Tuning a minibinder against a halobacterial SRPBCC family protein

The chemical problem at this site on an SRPBCC family protein from Halobacteria was a mixed surface: aliphatic side chains spread over strands, loops and helices, interspersed with charged groups. Burying the former can drive association, but burying an unpaired charge is costly. Every structure and outcome here was computed, and none rests on a binding measurement.

Target sequence: MNTVTLSRSIDAPAETVREAMADLQAFTEAAGFDDVAVDGDEVVITNHVGLLELQLELVVTVDEPDRLVLDQRDGIFESMETRYTVTGDTESCEVTAETDFALDVAIVGAVLDATVIERQRSAELTRQLDWLQERFEDGS

Starting binder sequence: DEEEMKKRRKIGKKFIKDFKKKFGDLDEDEEEFLKKFERFFKEVEENGDYDEDSQYELAIFMILLVKEWKKKLKKLQ

Backbone model:
């Protein structure tokens, strides 16, 4: 099990930032995937990696005022969950993005350094946090 | 380079050994796997260097191969 955790302080009300995250299409696209399709609680991501095409099917399992959680239903991971937590007040908040994922890394790790996958996940989450921050830092 | 080809085959053989240990025998010929593995490295080499993008692509390729082989093992049951 590998874990990536990132946090970002945003000078905006927690409720407003959380509402921006509810736009699953835009929020997921902010991660930089090639194609995102949203149907209710289901999110389908398509990404191209060189000559390869990846598809991930995610589902929203928690949608609460302070939390958003998505799980992989189908994709390259044996299991994967991404959790966003928004804590704060009417002036500012902190958004924490955390993803846990499992791979058959014992086989891959015997041949390759799986750190590159962690860096990619970190870059994806960073872009989502940047997107949130940019929406609320007018005049930057 | 003959030495680089030996390195790639060693990596491929190690992968097969570890896969068999965890999941059992394959229905696919070991030499067919090594050909796929060598072709993938050749394509990565021809399209660029071994930067982070190429390393990520190789990791994804290996993951997809594991998934493909798991499907084949399930069918043999």
């Amino acid at each position: 099990m590998n874990t990536v955790t990132l946090s970002r302080s945003i000078d905006a009300p927690a409720e407003t930032v959380r509402e921006a995250m509810a736009d699953l299409q835009a929020f997921t696209e902010a991660a930089g995937f090639d194609d995102v399709a949203v149907d209710g609680d289901e999110v389908v991501i398509t990404n191209h990696v060189g000559l390869l095409e990846l598809q991930l099917e995610l589902v929203v399992t928690v949608d609460e005022p302070d939390r958003l959680v998505l799980d992989q239903r189908d994709g390259i991971f044996e299991s994967m969950e991404t959790r966003y937590t928004v804590t704060g007040d009417t002036e500012s908040c902190e958004v924490t993005a955390e993803t846990d994922f499992a791979l058959d890394v014992a086989i891959v790790g015997a041949v390759l350094d799986a750190t590159v996958i962690e860096r990619q996940r970190s870059a994806e989450l960073t872009r989502q946090l940047d997107w949130l921050q940019e929406r609320f830092e007018d005049g930057s | 380079d003959e030495e680089e080809m030996k390195k790639r085959r060693k990596i491929g053989k190690k992968f097969i050994k570890d896969f068999k240990k965890k999941f059992g025998d394959l229905d696919e010929d070991e030499e067919e796997f090594l050909k796929k593995f060598e072709r993938f490295f050749k394509e990565v080499e021809e399209n660029g260097d071994y930067d982070e993008d190429s390393q990520y692509e190789l990791a994804i390729f290996m993951i997809l191969l594991v998934k493909e082989w798991k499907k084949k093992l399930k069918k043999l049951q």

The 77-residue binder began without a reliable docked position. Each step made substitutions in the parent, the best binder so far, and was compared with it.

Step 1 changed glutamine 55 to tyrosine and glutamate 57 to leucine, and scored below the parent. Both substitutions made helix 3 less polar, but no dependable binding mode emerged, so contacts could not explain the result.

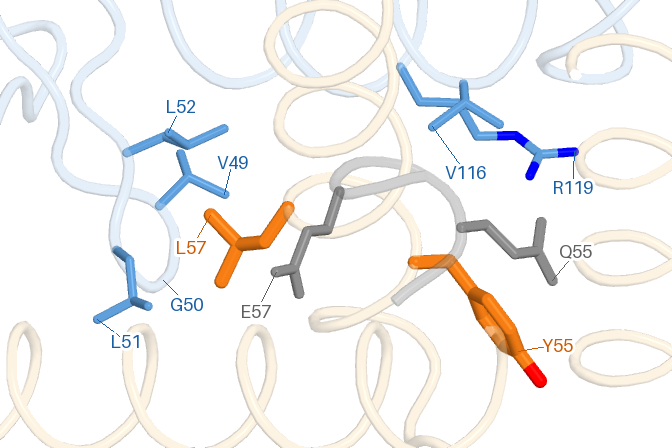
Glutamine 55 to tyrosine and glutamate 57 to leucine with target Val49, Leu51 and Val116, showing old side chains in gray, new ones in orange and the target's in blue. The close-ups each come from a single predicted structure, whose polar contacts are dashed; a bond that most other predictions lack is treated as absent in the text.

Step 2, isoleucine 60 to valine, left predicted binding essentially unchanged. Trimming one carbon from this helix 3 side chain did nothing to settle the docking, and the parent stayed.

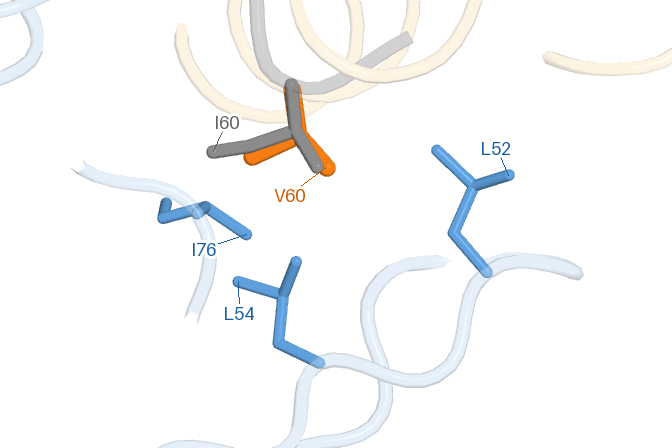
Isoleucine 60 to valine with target Leu52, Leu54 and Ile76.

In step 3, aspartate 18 to asparagine scored level with the parent and was not kept. It removed a charge from helix 1 while preserving size, and the binder's placement remained uncertain.

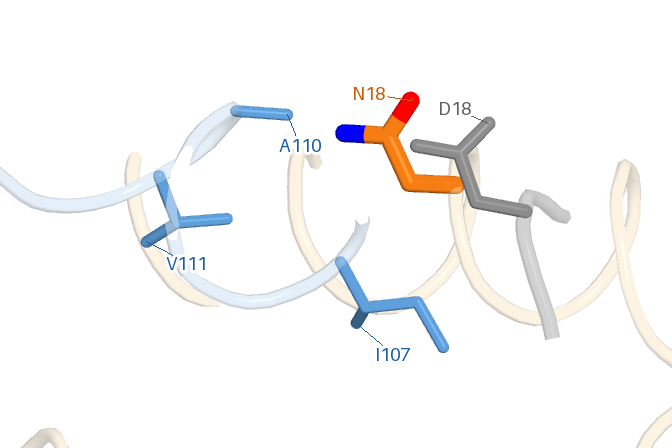
Aspartate 18 to asparagine with target Ile107, Ala110 and Val111.

Step 4, isoleucine 63 to arginine, was predicted to diminish binding. A charge in helix 3 may have suited the aliphatic surface poorly, though no trustworthy model of the complex supported that guess.

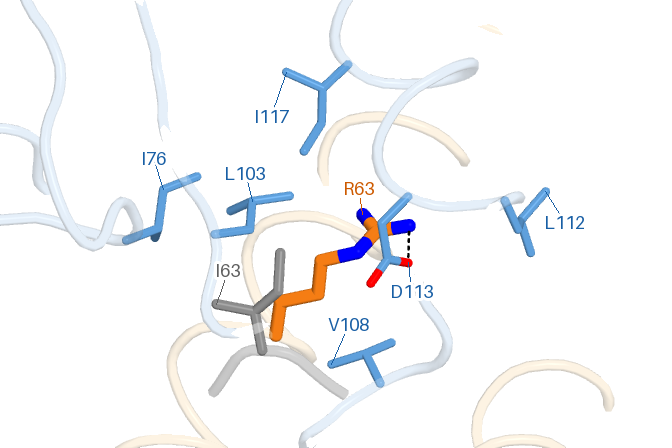
Isoleucine 63 to arginine with target Ile76, Leu103 and Ile117.

Step 5 combined isoleucine 11 to methionine, aspartate 18 to leucine, glutamate 57 to aspartate and isoleucine 60 to leucine, for a predicted loss. These changes in helices 1 and 3 left the docking unresolved, and none could be blamed individually.

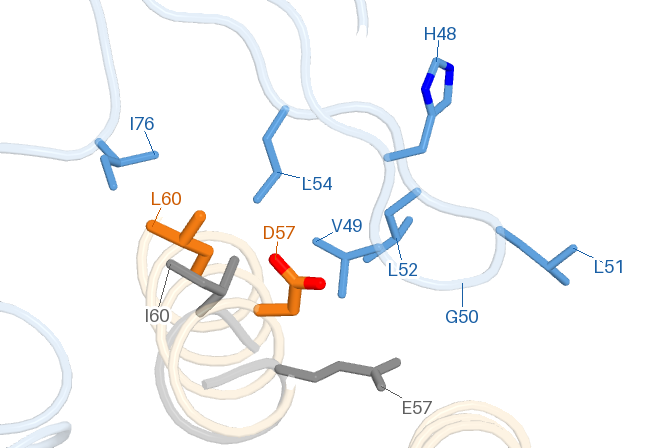
Isoleucine 60 to leucine and glutamate 57 to aspartate with target Val49, Leu52 and Leu54.

Glutamine 55 to histidine and methionine 62 to alanine, in step 6, were computed to be about neutral. Adding a ring and shortening a side chain in helix 3 yielded no credible interface, so the parent was retained.

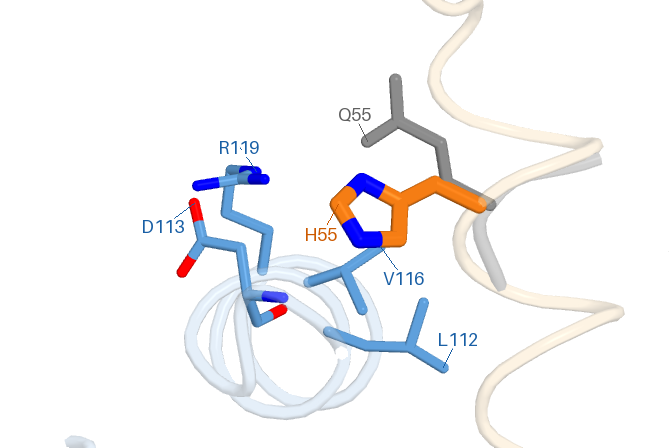
Glutamine 55 to histidine with target Asp113, Val116 and Arg119.

Step 7 brought isoleucine 11 to phenylalanine, tyrosine 56 to methionine, glutamate 57 to tyrosine and lysine 67 to glutamine, and was computed to be unfavorable. It rearranged aromatic groups and removed charges, but offered no reliable contacts to interpret.

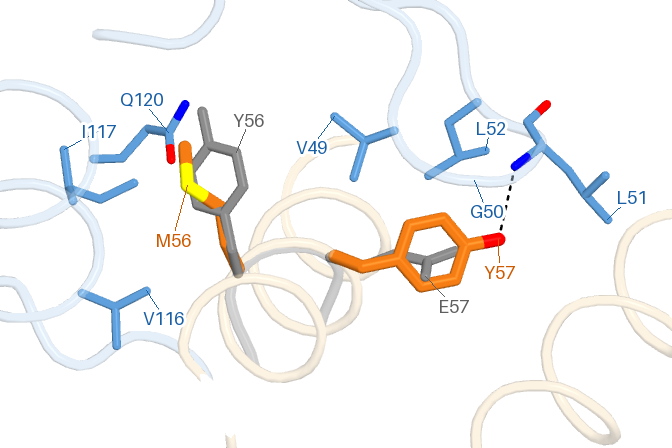
Tyrosine 56 to methionine and glutamate 57 to tyrosine with target Val49, Leu51 and Ile117.

In step 8, isoleucine 11 to tyrosine, lysine 14 to valine, glutamate 52 to glutamine and isoleucine 60 to tyrosine scored below the parent. The new rings in helices 1 and 3 did not anchor the binder, and the starting sequence remained the parent.

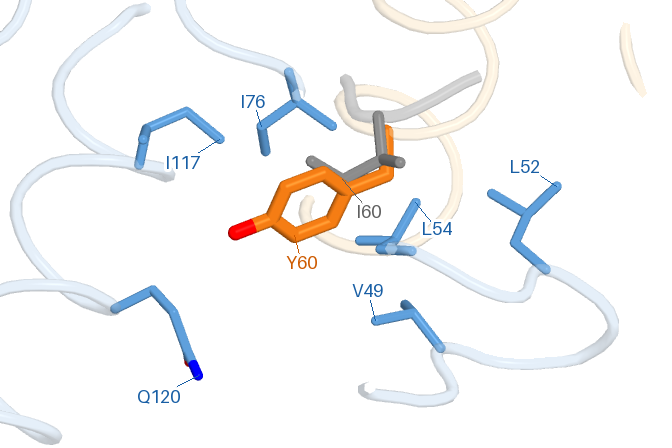
Isoleucine 60 to tyrosine with target Val49, Leu52 and Leu54.

Step 9 changed arginine 8 to threonine and phenylalanine 15 to tryptophan, which was predicted to boost binding and supplied a new parent. The binder now docked in a defined way, with Thr8 grazing target Val111 and Trp15 lightly touching target Ala106 and Ala110. Shedding a charge and enlarging a ring plausibly suited helix 1 to this nonpolar patch, although such faint contacts were only a partial explanation.

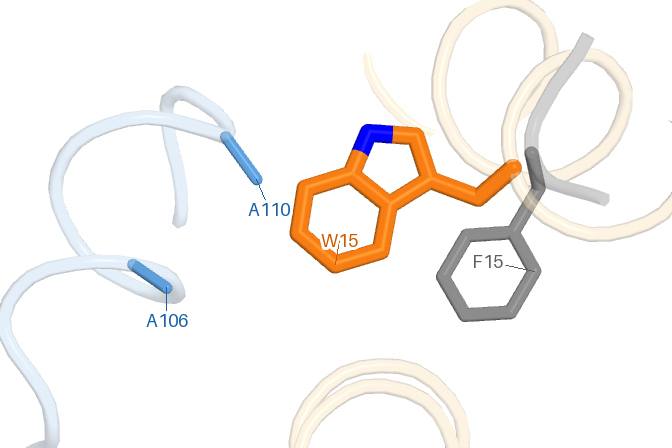
Phenylalanine 15 to tryptophan with target Ala106 and Ala110, the earlier binder superposed on the variant.

Step 10, glutamate 4 to aspartate with phenylalanine 61 to lysine, was predicted to destabilize the complex and was dropped. Asp4 lost the glutamate's faint contact with target Val111, while Lys61 still lay against target Leu52, as the ring had. However, binder Phe33 left Leu52, Lys36 left target Leu51, and Glu57 lost its hydrogen bond to the Leu51 backbone. A charge beside these leucines may have unsettled that edge of the interface.

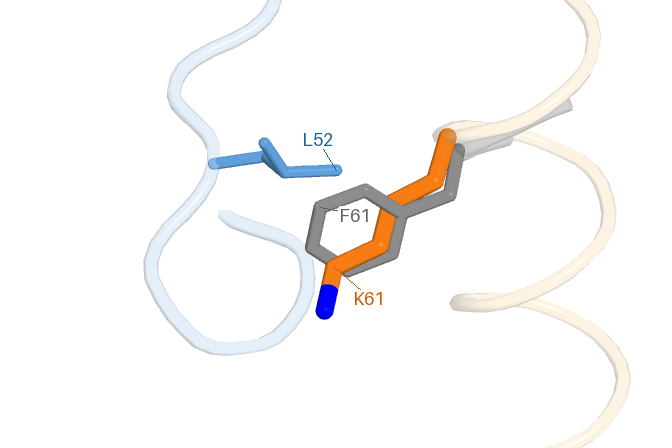
Phenylalanine 61 to lysine with target Leu52.

Threonine 8 to leucine, in step 11, gave a predicted gain and was carried forward. Where threonine had only brushed target Val111, leucine packed against it, probably burying more nonpolar surface. The salt bridges also shifted: binder Lys70 paired with target Glu78, while binder Glu52 parted from target Arg119.

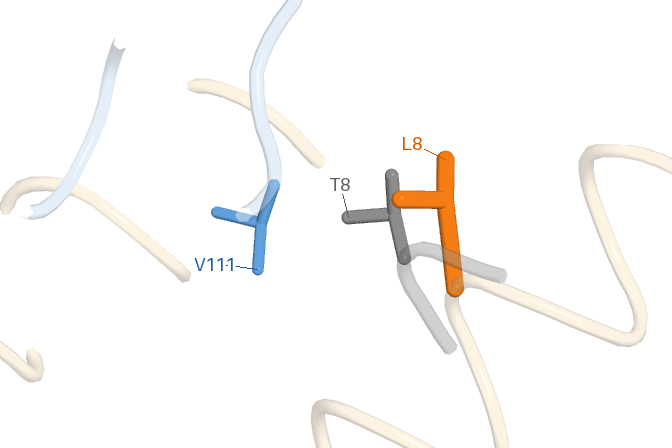
Threonine 8 to leucine with target Val111.

Step 12 introduced aspartate 53 to proline, alanine 59 to leucine and isoleucine 60 to leucine, and scored far above the parent, replacing it. Position 53 made no lasting contact either way. Ala59 had rested on target Leu112, whereas Leu59 reached Ile117, and Leu60 added target Val49 to the isoleucine's partners, Leu52 and Leu54. In helix 1, Ile11 settled onto target Ala110 and Trp15 onto Ile107 and Ala110, although binder Phe33, Met62 and Ile63 gave up contacts. The leucines seemed to seat helix 3 better among the target's aliphatic groups, but the credit belonged to the whole set; Leu60 had also appeared in the unfavorable step 5.

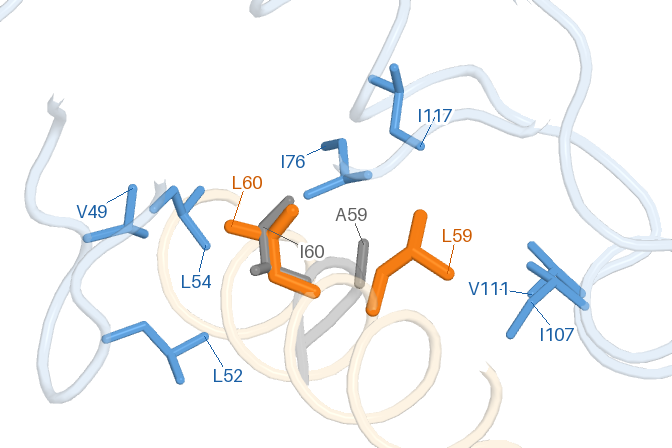
Isoleucine 60 to leucine and alanine 59 to leucine with target Val49, Leu52, Leu54 and Ile117.

In step 13, glutamate 43 to glycine, tyrosine 56 to glutamate and phenylalanine 61 to tyrosine produced a large predicted loss. The docking became unreliable. In the parent, which was kept, Tyr56 had covered target Val49, Val116, Ile117 and Gln120, Phe61 had packed against Leu51 and Leu52, and Glu43 had skimmed Leu51. A carboxylate in place of the well-packed tyrosine was the likeliest culprit, though glycine could also have loosened helix 2.

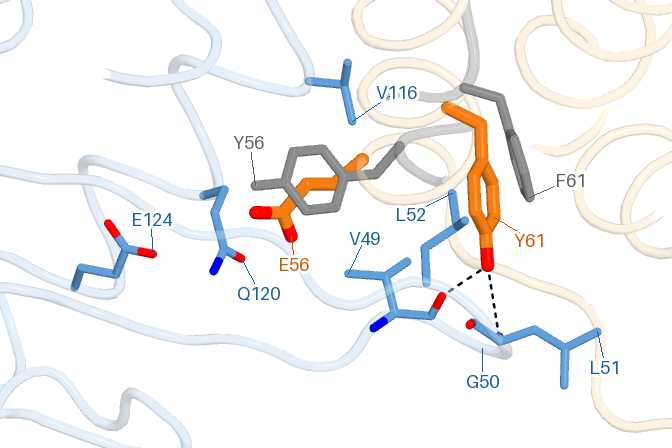
Phenylalanine 61 to tyrosine and tyrosine 56 to glutamate with target Val49, Leu51, Leu52 and Val116.

Step 14 combined lysine 7 to glutamate, leucine 8 to threonine, arginine 9 to methionine and glutamine 55 to methionine, and was computed to be favorable. It became the parent. Positions 7 and 9 stayed clear of the target, and Thr8 returned to a glancing contact with target Val111. Met55, unlike the glutamine, lightly met target Val111, Asp113 and Val116, and binder Glu4 gained a hydrogen bond to the Asp113 backbone. These additions may have outweighed the lost leucine packing, which was evidently dispensable in this combination.

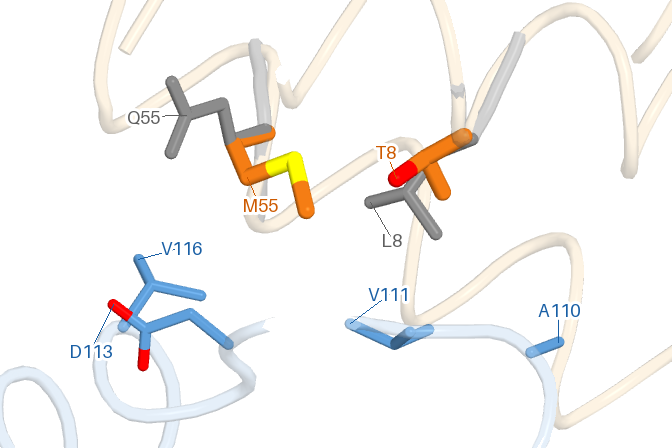
Leucine 8 to threonine and glutamine 55 to methionine with target Val111, Asp113 and Val116.

Step 15, isoleucine 11 to valine, tryptophan 15 to glutamate and arginine 39 to isoleucine, was predicted to diminish binding and was discarded. Ile39 preserved the arginine's packing against target Leu51, but Val11 no longer reached target Ala110, and Glu15 abandoned the tryptophan's patch of Ala106, Ile107 and Ala110. Binder Leu59 and Ile63 also lost contacts, while Lys67 gained one with target Ile76. Helix 1 apparently needed nonpolar bulk to reach the small alanines.

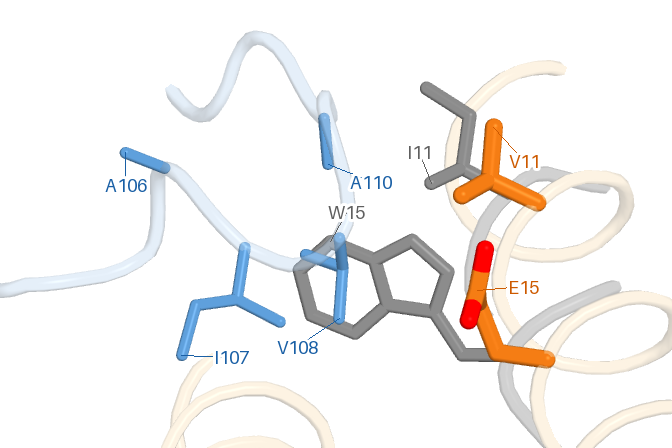
Tryptophan 15 to glutamate and isoleucine 11 to valine with target Ala106, Ile107 and Ala110.

Aspartate 25 to lysine and glutamate 32 to aspartate, in step 16, made no appreciable predicted difference, and the parent stood. Neither the loop position nor the helix 2 position engaged the target before or after. Binder Glu4 lost its backbone hydrogen bond to target Asp113, suggesting that this bond mattered little alone.

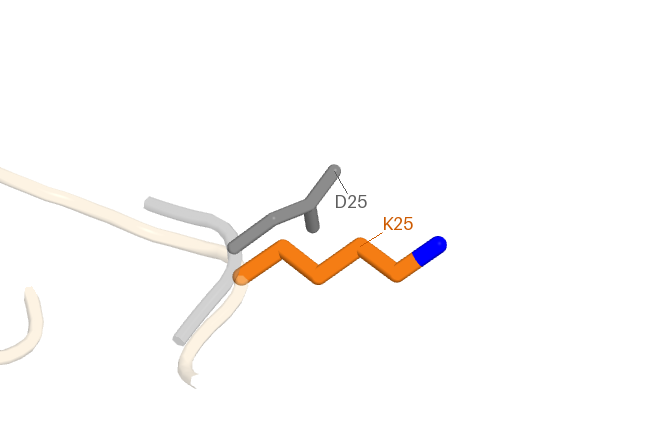
Aspartate 25 to lysine, with no target residue near enough to draw.

Step 17 changed isoleucine 11 to phenylalanine, tryptophan 15 to phenylalanine, glutamate 52 to methionine and tyrosine 56 to arginine, and scored far below the parent. No dependable binding mode survived. The substitutions altered both helix 1 contacts with target Ala110, removed the acid that was again paired with target Arg119, and put a charge where Tyr56 had covered target Val49 and Ile117. Any of these could have contributed.

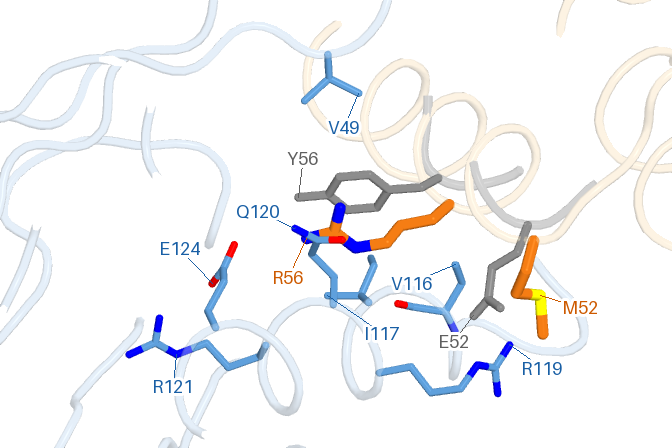
Tyrosine 56 to arginine and glutamate 52 to methionine with target Val49, Ile117 and Arg119, the variant superposed on the parent.

Step 18, glutamate 4 to tyrosine, arginine 39 to glycine, tyrosine 56 to asparagine and phenylalanine 61 to tryptophan, was predicted to destabilize the complex greatly. Tyr4 hydrogen-bonded to the backbone of target Val111 instead of Asp113, and Trp61 kept the phenylalanine's contacts with Leu51 and Leu52. But Gly39 lost target Leu51, Asn56 met only Val116 in place of Val49, Ile117 and Gln120, and binder Glu52 stopped packing against Arg119. The smaller side chains probably left too much nonpolar surface uncovered.

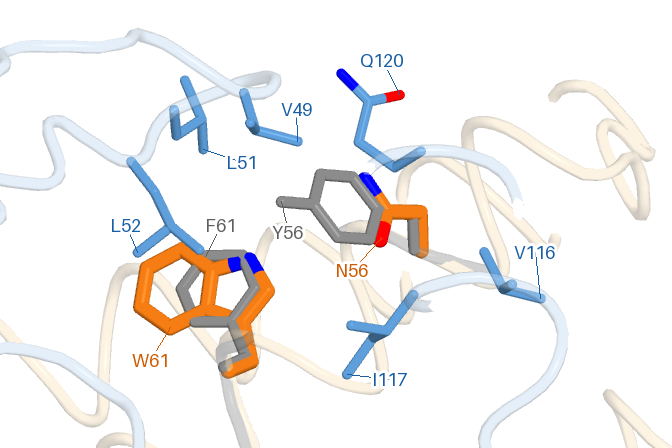
Tyrosine 56 to asparagine and phenylalanine 61 to tryptophan with target Val49, Leu51, Leu52 and Ile117.

The best design was therefore that of step 14, which scored far above the start and had a confidently modelled interface. It carried Glu7, Thr8, Met9, Trp15, Pro53, Met55, Leu59 and Leu60.

Final binder sequence: DEEEMKETMKIGKKWIKDFKKKFGDLDEDEEEFLKKFERFFKEVEENGDYDEPSMYELLLFMILLVKEWKKKLKKLQ

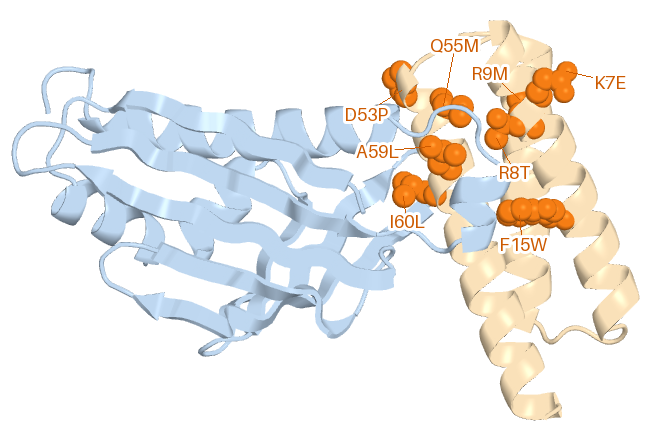
The whole final complex, with the target pale blue, the binder pale orange and side chains differing from the start as orange spheres.

Overall, the predictions favored a nonpolar face on helix 3: aromatic Tyr56 against target Val49, Ile117 and Gln120, Leu59 against Val111, Ala114, Val116 and Ile117, Leu60 against Val49, Leu52 and Leu54, and Phe61 against Leu51 and Leu52. Aliphatic Ile63, Leu64 and Val66 extended that face, while Ile11 and the broad Trp15 covered the area around target Ala110. Polar groups fitted at the rim, where binder Glu52 paired with target Arg119, Lys70 with Glu78 and Asp104, and Glu57 and Lys67 bonded to the target backbone. The predictions argued against charges at binder positions 15, 56, 61 and 63, and against shrinking 11 or 56, although only the charge at 63 was tested alone, and that before the docking was reliable.